The target was a bacterial outer membrane lipoprotein-sorting protein, possibly a single domain of it: MELNEIMNELKSLGTERTKKIYISNGAKEPVFGVTISAMKPIFKKIKYNQPLAEQLYATGNYDAMYLAGMIAKKN

The starting binder was a 117-residue nanobody (VHH): EVQLVESGGGLVQTGGSLRLSCTASGSISSFNLMGWYRQVPGTQYELVAGILSSGGTRYEDSVKGRFTISRDNAKNTLYLQMNSLKPEDTGMYYCAGINSSTFRMSWGQGTQVTVSS

Backbone model:
């Protein structure tokens, strides 16, 4: 999957309820509101991918930054 | 390169509590996203809890209400307070952070948590 496909999927998986919870816990916009459970299928498709993790982190999107942590290669 | 060292693991009975600590060899302010991950041998790493430098926290569903992640820049330490522990919380717990300049992930060596029934 490429970055724009992942960002579109994250947006589609987000909910306003989850987004409000994240913001109440200190998240800063932009936030889609995607649970860790909802991200797991994305992680299984892309596995560990360090270049993609760097791209996701660089978007500044709260959910994308957490996905970056899940797919970053362990050194 | 900033290195991370975990401590605070151990053997505890169901219902018990542990506090994990993760100390950086450099400043933890070099990491924006930090988190705790766990692994049972033969399984994939699971994000347990994450925290951004801005304070935004996120928890895996099975630990919500029981675990609290916190970050103390003055002590250069990331914490995971684990309460109401269950046998399924057993695993090796790793501290990790993404460097805000290089976007590379740094991992600790891990600390074992074992919850007996």
């Amino acid at each position: 999957m490429e970055l724009n496909e992942i960002m579109n999927e994250l947006k589609s998986l987000g909910t306003e309820r989850t987004k409000k919870i994240y913001i109440s816990n200190g998240a800063k916009e932009p936030v889609f509101g995607v649970t860790i459970s909802a991200m797991k299928p994305i992680f299984k498709k892309i596995k560990y991918n360090q270049p993609l993790a760097e791209q996701l982190y660089a978007t500044g999107n709260y959910d994308a930054m957490y996905l970056a942590g899940m797919i970053a290669k362990k050194n | 390169e900033v290195q991370l060292v975990e401590s605070g693991g151990g053997l505890v009975q169901t219902g018990g509590s542990l506090r994990l600590s993760c100390t950086a060899s450099g400043s933890i302010s070099s990491f924006n996203l930090m988190g705790w991950y766990r692994q049972v041998p033969g399984t994939q790493y699971e994000l347990v809890a994450g925290i951004l430098s801005s304070g935004g926290t996120r928890y895996e569903d099975s630990v919500k209400g029981r675990f609290t992640i916190s970050r103390d820049n003055a002590k250069n330490t990331l914490y995971l307070q684990m309460n109401s522990l269950k046998p399924e919380d057993t695993g090796m717990y790793y501290c990790a952070g993404i460097n805000s300049s290089t976007f590379r992930m740094s991992w600790g060596q891990g600390t074992q948590v074992t919850v007996s029934s």

The site centred on the target's helical tyrosines Y22, Y57, Y62 and Y66. The binder's CDR2 lay along Y22, Y62 and Y66, while CDR1 reached Y57 and Y66. CDR3 covered Q50, E54, Y57 and G69, and the framework met I36, K40 and K74. Numbering is sequential along each chain, not an antibody scheme. All structures and outcomes here were computed, and none was measured at the bench.

Each variant was built on the reference, the best design up to that point, and compared with it. Mutations are always the binder's.

The first variant was L33I/G56R. L33 in CDR1 rested against target Y66, and the backbone of G56 in CDR2 hydrogen-bonded to the same tyrosine. The predicted effect on binding was negative. The variant could not be placed reliably on the target, and either mutation could have been responsible.

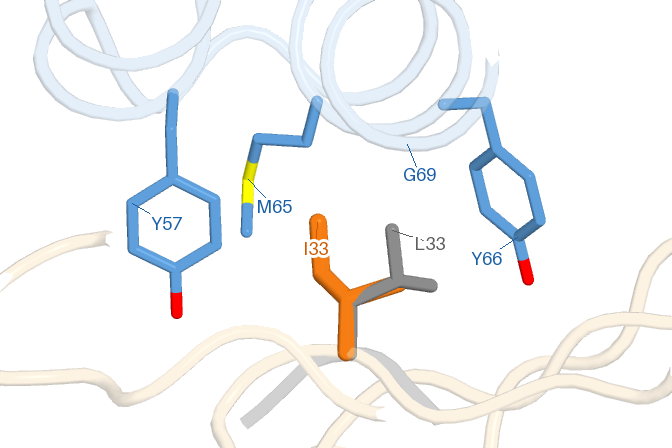
L33I near target Y57, M65, Y66 and G69, overlaid on the earlier pose, with the old side chain gray, the new one orange and target residues blue. The close-ups each come from a single predicted structure, whose polar contacts are dashed; the discussion ignores those that don't recur across predictions.

L33A shortened the leucine that lay against target Y66. Predicted affinity worsened, and no dependable binding mode emerged. A methyl group probably could not cover the aromatic ring as leucine had.

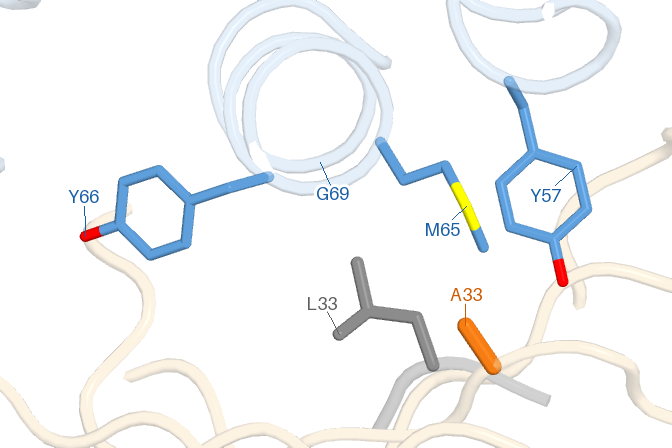
L33A near target Y57, M65, Y66 and G69.

R104M replaced a CDR3 arginine that formed a salt bridge with target E54. Following this mutation, modelled binding was essentially unaltered, and the reference stood. Methionine only grazed Q50 and E54, while the backbone of binder Y45 gained a hydrogen bond to target Y48. The salt bridge apparently contributed little, as is common for exposed charge pairs.

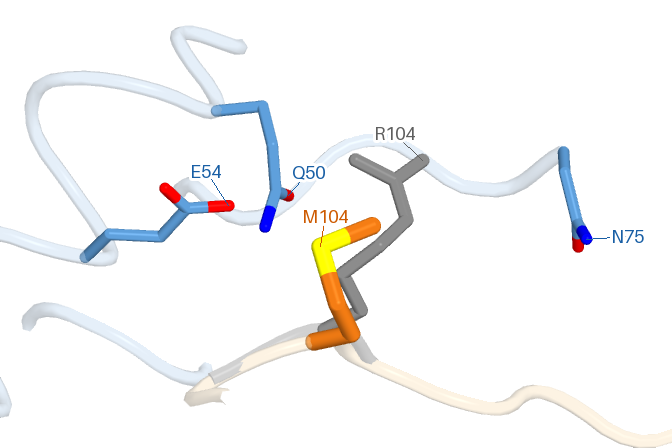
R104M near target Q50, E54 and N75.

G56R alone put a long, charged side chain on the glycine whose backbone bonded to target Y66. The expected effect on affinity was detrimental, with the binder's position left uncertain. This mutation was therefore enough to account for the L33I/G56R result, leaving L33I unjudged. The loop may have needed glycine's small size or backbone freedom.

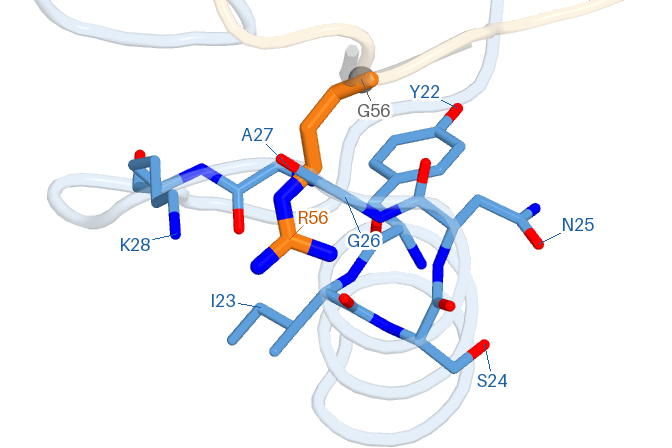
G56R overlaid on the earlier pose, near target Y22 through K28.

N32M changed a CDR1 asparagine that touched and hydrogen-bonded to target Y57. With it applied, predicted binding went down, and no reliable complex was obtained. The longer methionine may have been hard to accommodate beside the tyrosine.

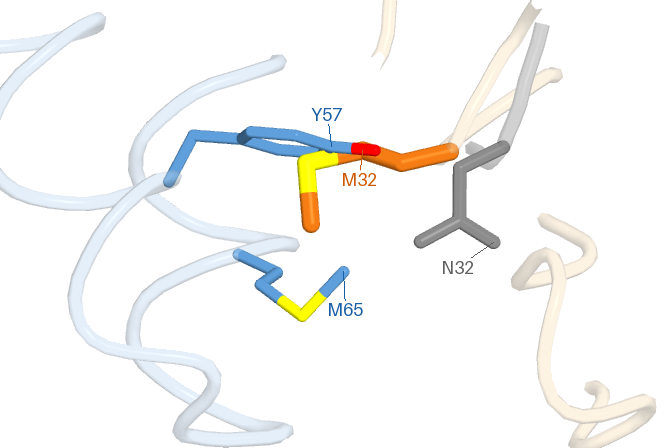
N32M overlaid on the earlier pose, near target Y57 and M65.

T102I altered a CDR3 threonine that only brushed target E54. It rendered the binder more potent in the prediction and became the reference. Isoleucine made only glancing contact with E54 and N75, and binder Y94, I98 and F103 lost contact with target K74, A68 and A58, respectively. The contacts did not explain the gain.

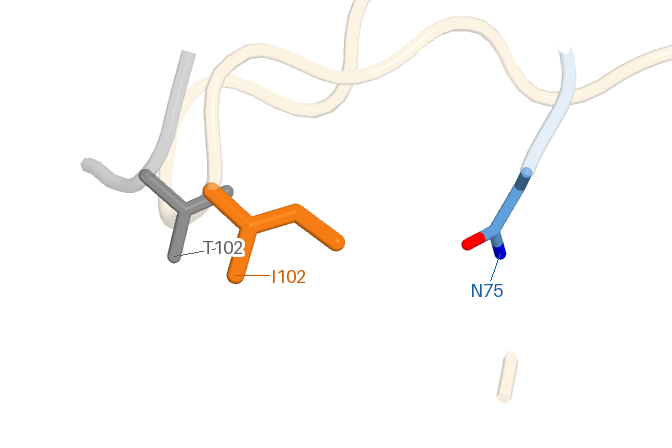
T102I near target N75.

R104L replaced an arginine that by now just skimmed target Q50. The computed effect on binding was neutral, and it was not kept. Leucine found no lasting partner. Binder Q44 and Y45 picked up target K47 and Y48, while binder T57 lost its backbone hydrogen bond to Y62. As with methionine, the side chain at 104 seemed to matter little.

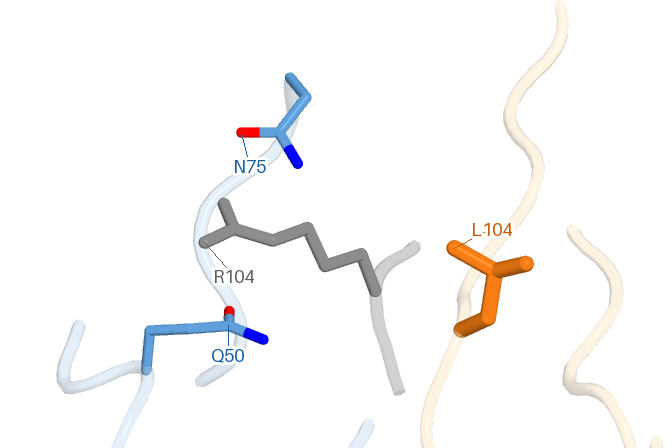
R104L near target Q50 and N75.

S54D/I98L paired mutations in CDR2 and CDR3. S54 sat at the edge of target loop residues G26 and K28, and I98 lay against Y57 and G69. Predicted affinity worsened sharply, and the variant had no trustworthy placement. A new charge beside the loop or altered branching beside Y57 could have been the cause; this variant could not separate them.

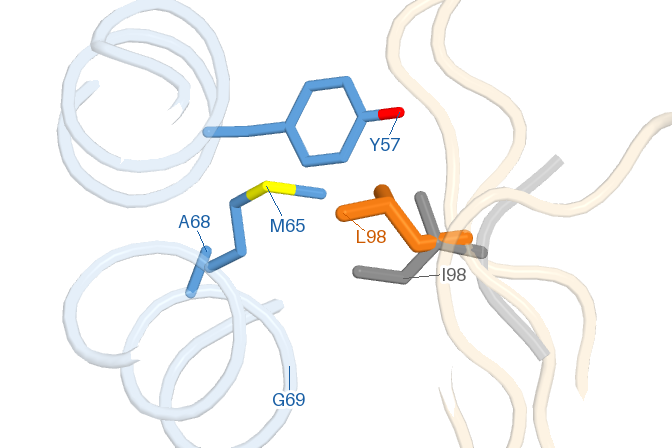
I98L, from S54D/I98L, near target Y57, M65, A68 and G69.

R58K changed a CDR2 arginine that lay among target Y22, I36, Y62 and Y66 and formed a salt bridge with D63. Modelled binding was enhanced, and the mutation was carried forward. Lysine kept those contacts and hydrogen-bonded to the backbone of V34. Elsewhere, binder G56 regained its bond to Y66, E60 bonded to S37, and F103 settled against Q50. The slimmer side chain may have fitted better among the tyrosines.

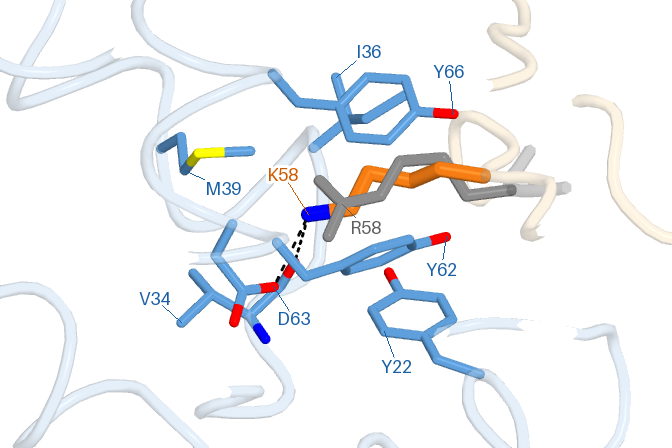
R58K among target Y22, V34, I36, Y62, D63 and Y66.

S54T/I98L again changed the serine at the fringe of target G26 and K28 and the isoleucine against Y57. The expected effect on affinity was beneficial, and both mutations entered the reference. The backbone of T54 hydrogen-bonded to K28, and L98 stayed on Y57. Binder M105 formed backbone-to-backbone hydrogen bonds with target K73 and N75, and R104 leaned on K73, although K58 lost Y62 and F103 lost Q50 and A68. Neither mutation could be credited alone. Leucine was evidently acceptable at 98, which suggested that aspartate caused the earlier loss, though the reference had changed in between.

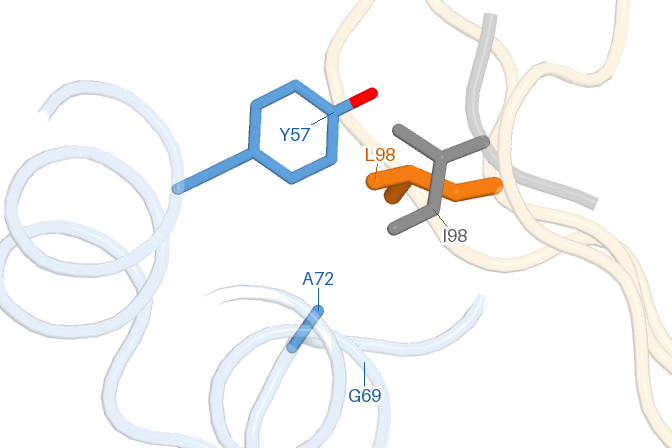
I98L, from S54T/I98L, near target Y57, G69 and A72.

K58T shortened the lysine that touched target Y22, I36 and Y66, bonded to the V34 backbone and paired with D63. Predicted binding went up, making this the new reference. Threonine gave up V34 and D63 but kept the other contacts and hydrogen-bonded to Y62. Binder L52 gained target M65, while G56 lost its bond to Y66. Across arginine, lysine and threonine, a compact fit appeared to matter more than charge.

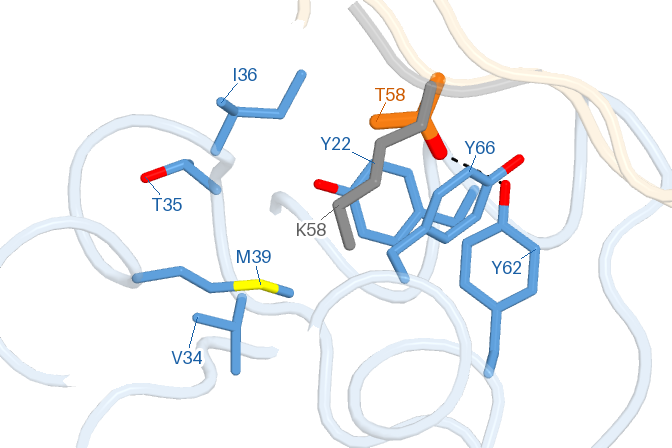
K58T among target Y22, V34, I36, Y62 and Y66.

L52F enlarged a CDR2 leucine seated against target Y62, M65 and Y66. It rendered the binder less potent in the model. Phenylalanine touched the same residues, but the backbone hydrogen bond between binder G56 and target G26 disappeared. Contacts gained by binder T57, E60 and F103 with N25, I36 and A72 did not compensate. The ring may have nudged CDR2 out of position.

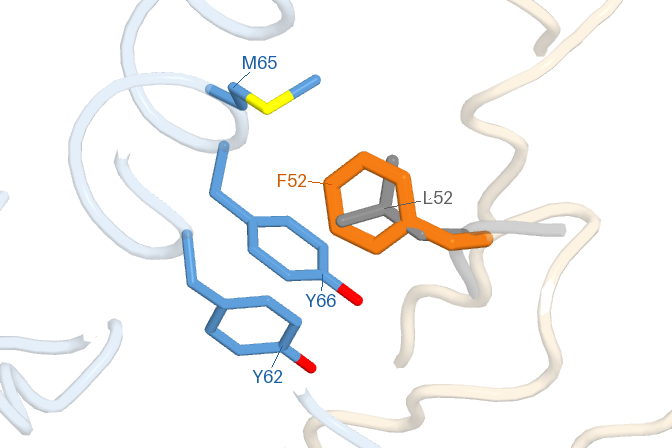
L52F against target Y62, M65 and Y66.

N32Y placed an aromatic ring where asparagine hydrogen-bonded to target Y57. The predicted effect on binding was strongly negative, and no convincing complex formed. Together with N32M, this suggested limited room beside Y57.

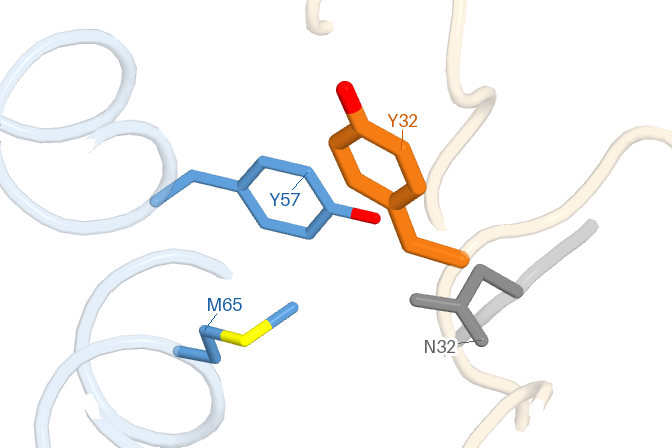
N32Y overlaid on the earlier pose, near target Y57 and M65.

L52M/R104H changed the leucine on target Y62, M65 and Y66, along with the arginine, which now ran along K73, K74 and N75 with its charge close to that of K73. Computed affinity worsened. Methionine kept leucine's partners, whereas histidine scarcely reached N75. The backbone bonds from binder G56 to G26 and from M105 to K73 were lost, despite new framework contacts with target F43 and K44. Loss of the G26 bond echoed L52F, but neither mutation was isolated.

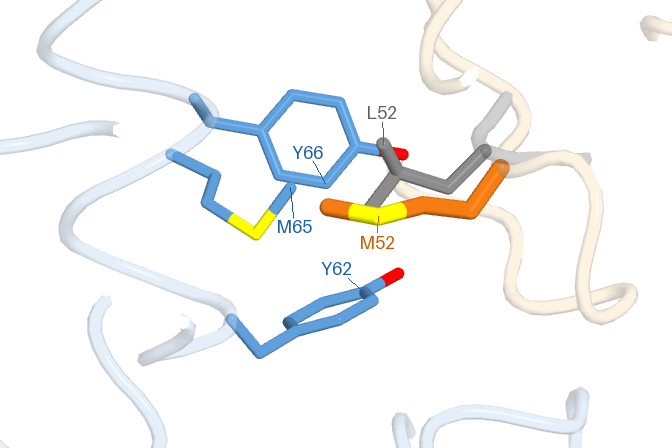
L52M, from L52M/R104H, against target Y62, M65 and Y66.

G56H added a ring to the glycine whose backbone now bonded to that of target G26. Modelled binding was greatly reduced, and the binder had no well-defined position. As with arginine, a bulky side chain probably prevented the close approach of the backbones.

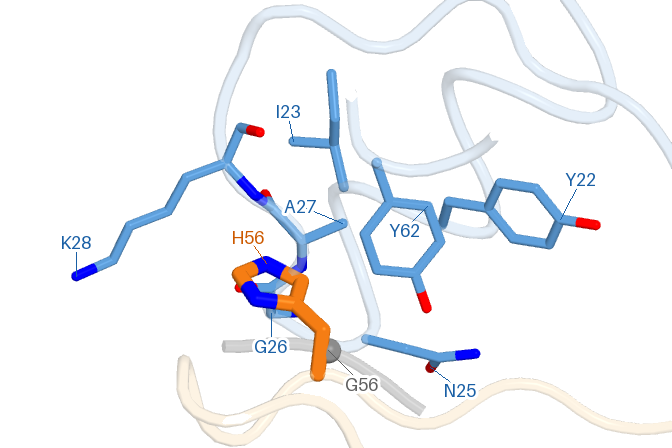
G56H overlaid on the earlier pose, near target Y22, N25, G26, K28 and Y62.

N32I/M105Q changed the asparagine bonded to target Y57 and the CDR3 methionine that rested on G69 and made backbone bonds to K73 and N75. No real effect on affinity was expected, and the reference stayed. I32 made nonpolar contact with Y57, while Q105 kept the backbone bonds and hydrogen-bonded to the G69 backbone. Binder G56, T57 and R104 gained bonds to Y66, N25 and K74, and the like-charge approach to K73 disappeared. Position 32 seemed to need compactness more than a hydrogen bond, although Q105 could have masked a cost.

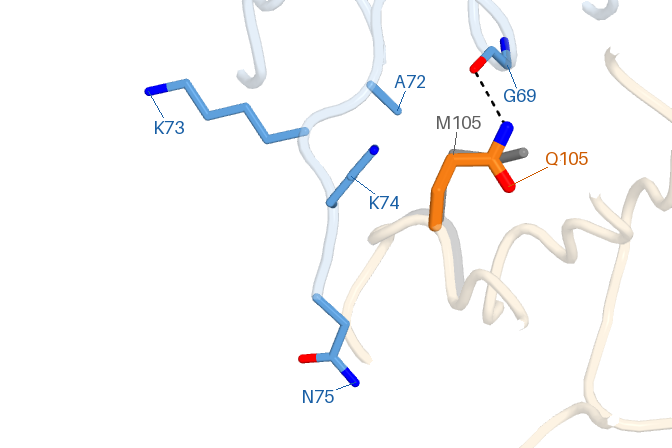
M105Q, from N32I/M105Q, near target G69 and A72 through N75.

The best design was the reference established by K58T, carrying S54T/R58T/I98L/T102I relative to the start. It was predicted to bind far better than the starting nanobody, with a confidently modelled interface: EVQLVESGGGLVQTGGSLRLSCTASGSISSFNLMGWYRQVPGTQYELVAGILSTGGTTYEDSVKGRFTISRDNAKNTLYLQMNSLKPEDTGMYYCAGLNSSIFRMSWGQGTQVTVSS

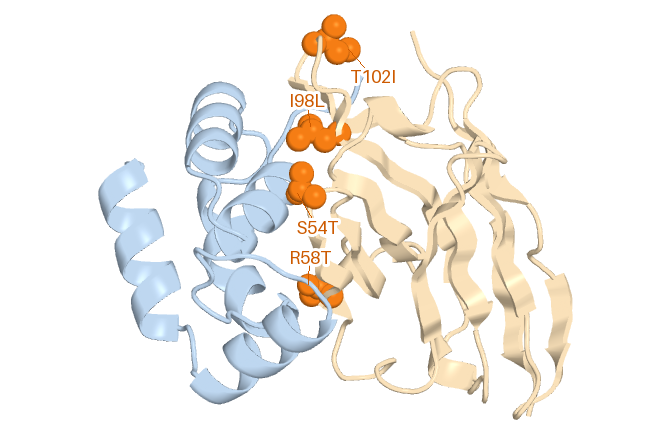
The final complex, with the target pale blue, the binder pale orange and side chains that differ from the start as orange spheres.

The predictions favored a close fit around the target's tyrosines. That meant leucines at binder positions 33 and 52 against Y66 and the Y62/M65 surface, a small polar threonine at 58 among Y22, I36, Y62 and Y66, and glycine at 56 beside the G26 loop. Target Y57 was covered by a compact residue at 32, an aliphatic one at 98 and F103, which was never varied. The backbone at 105 held K73 and N75. Isoleucine was preferred at 102 for unclear reasons, and threonine at 54 helped as part of a pair with L98.

Salt bridges to target E54 and D63 appeared dispensable. The predictions argued against bulky residues at 56, long or aromatic ones at 32, alanine at 33 and phenylalanine at 52, and, less certainly, against aspartate at 54 and methionine at 52.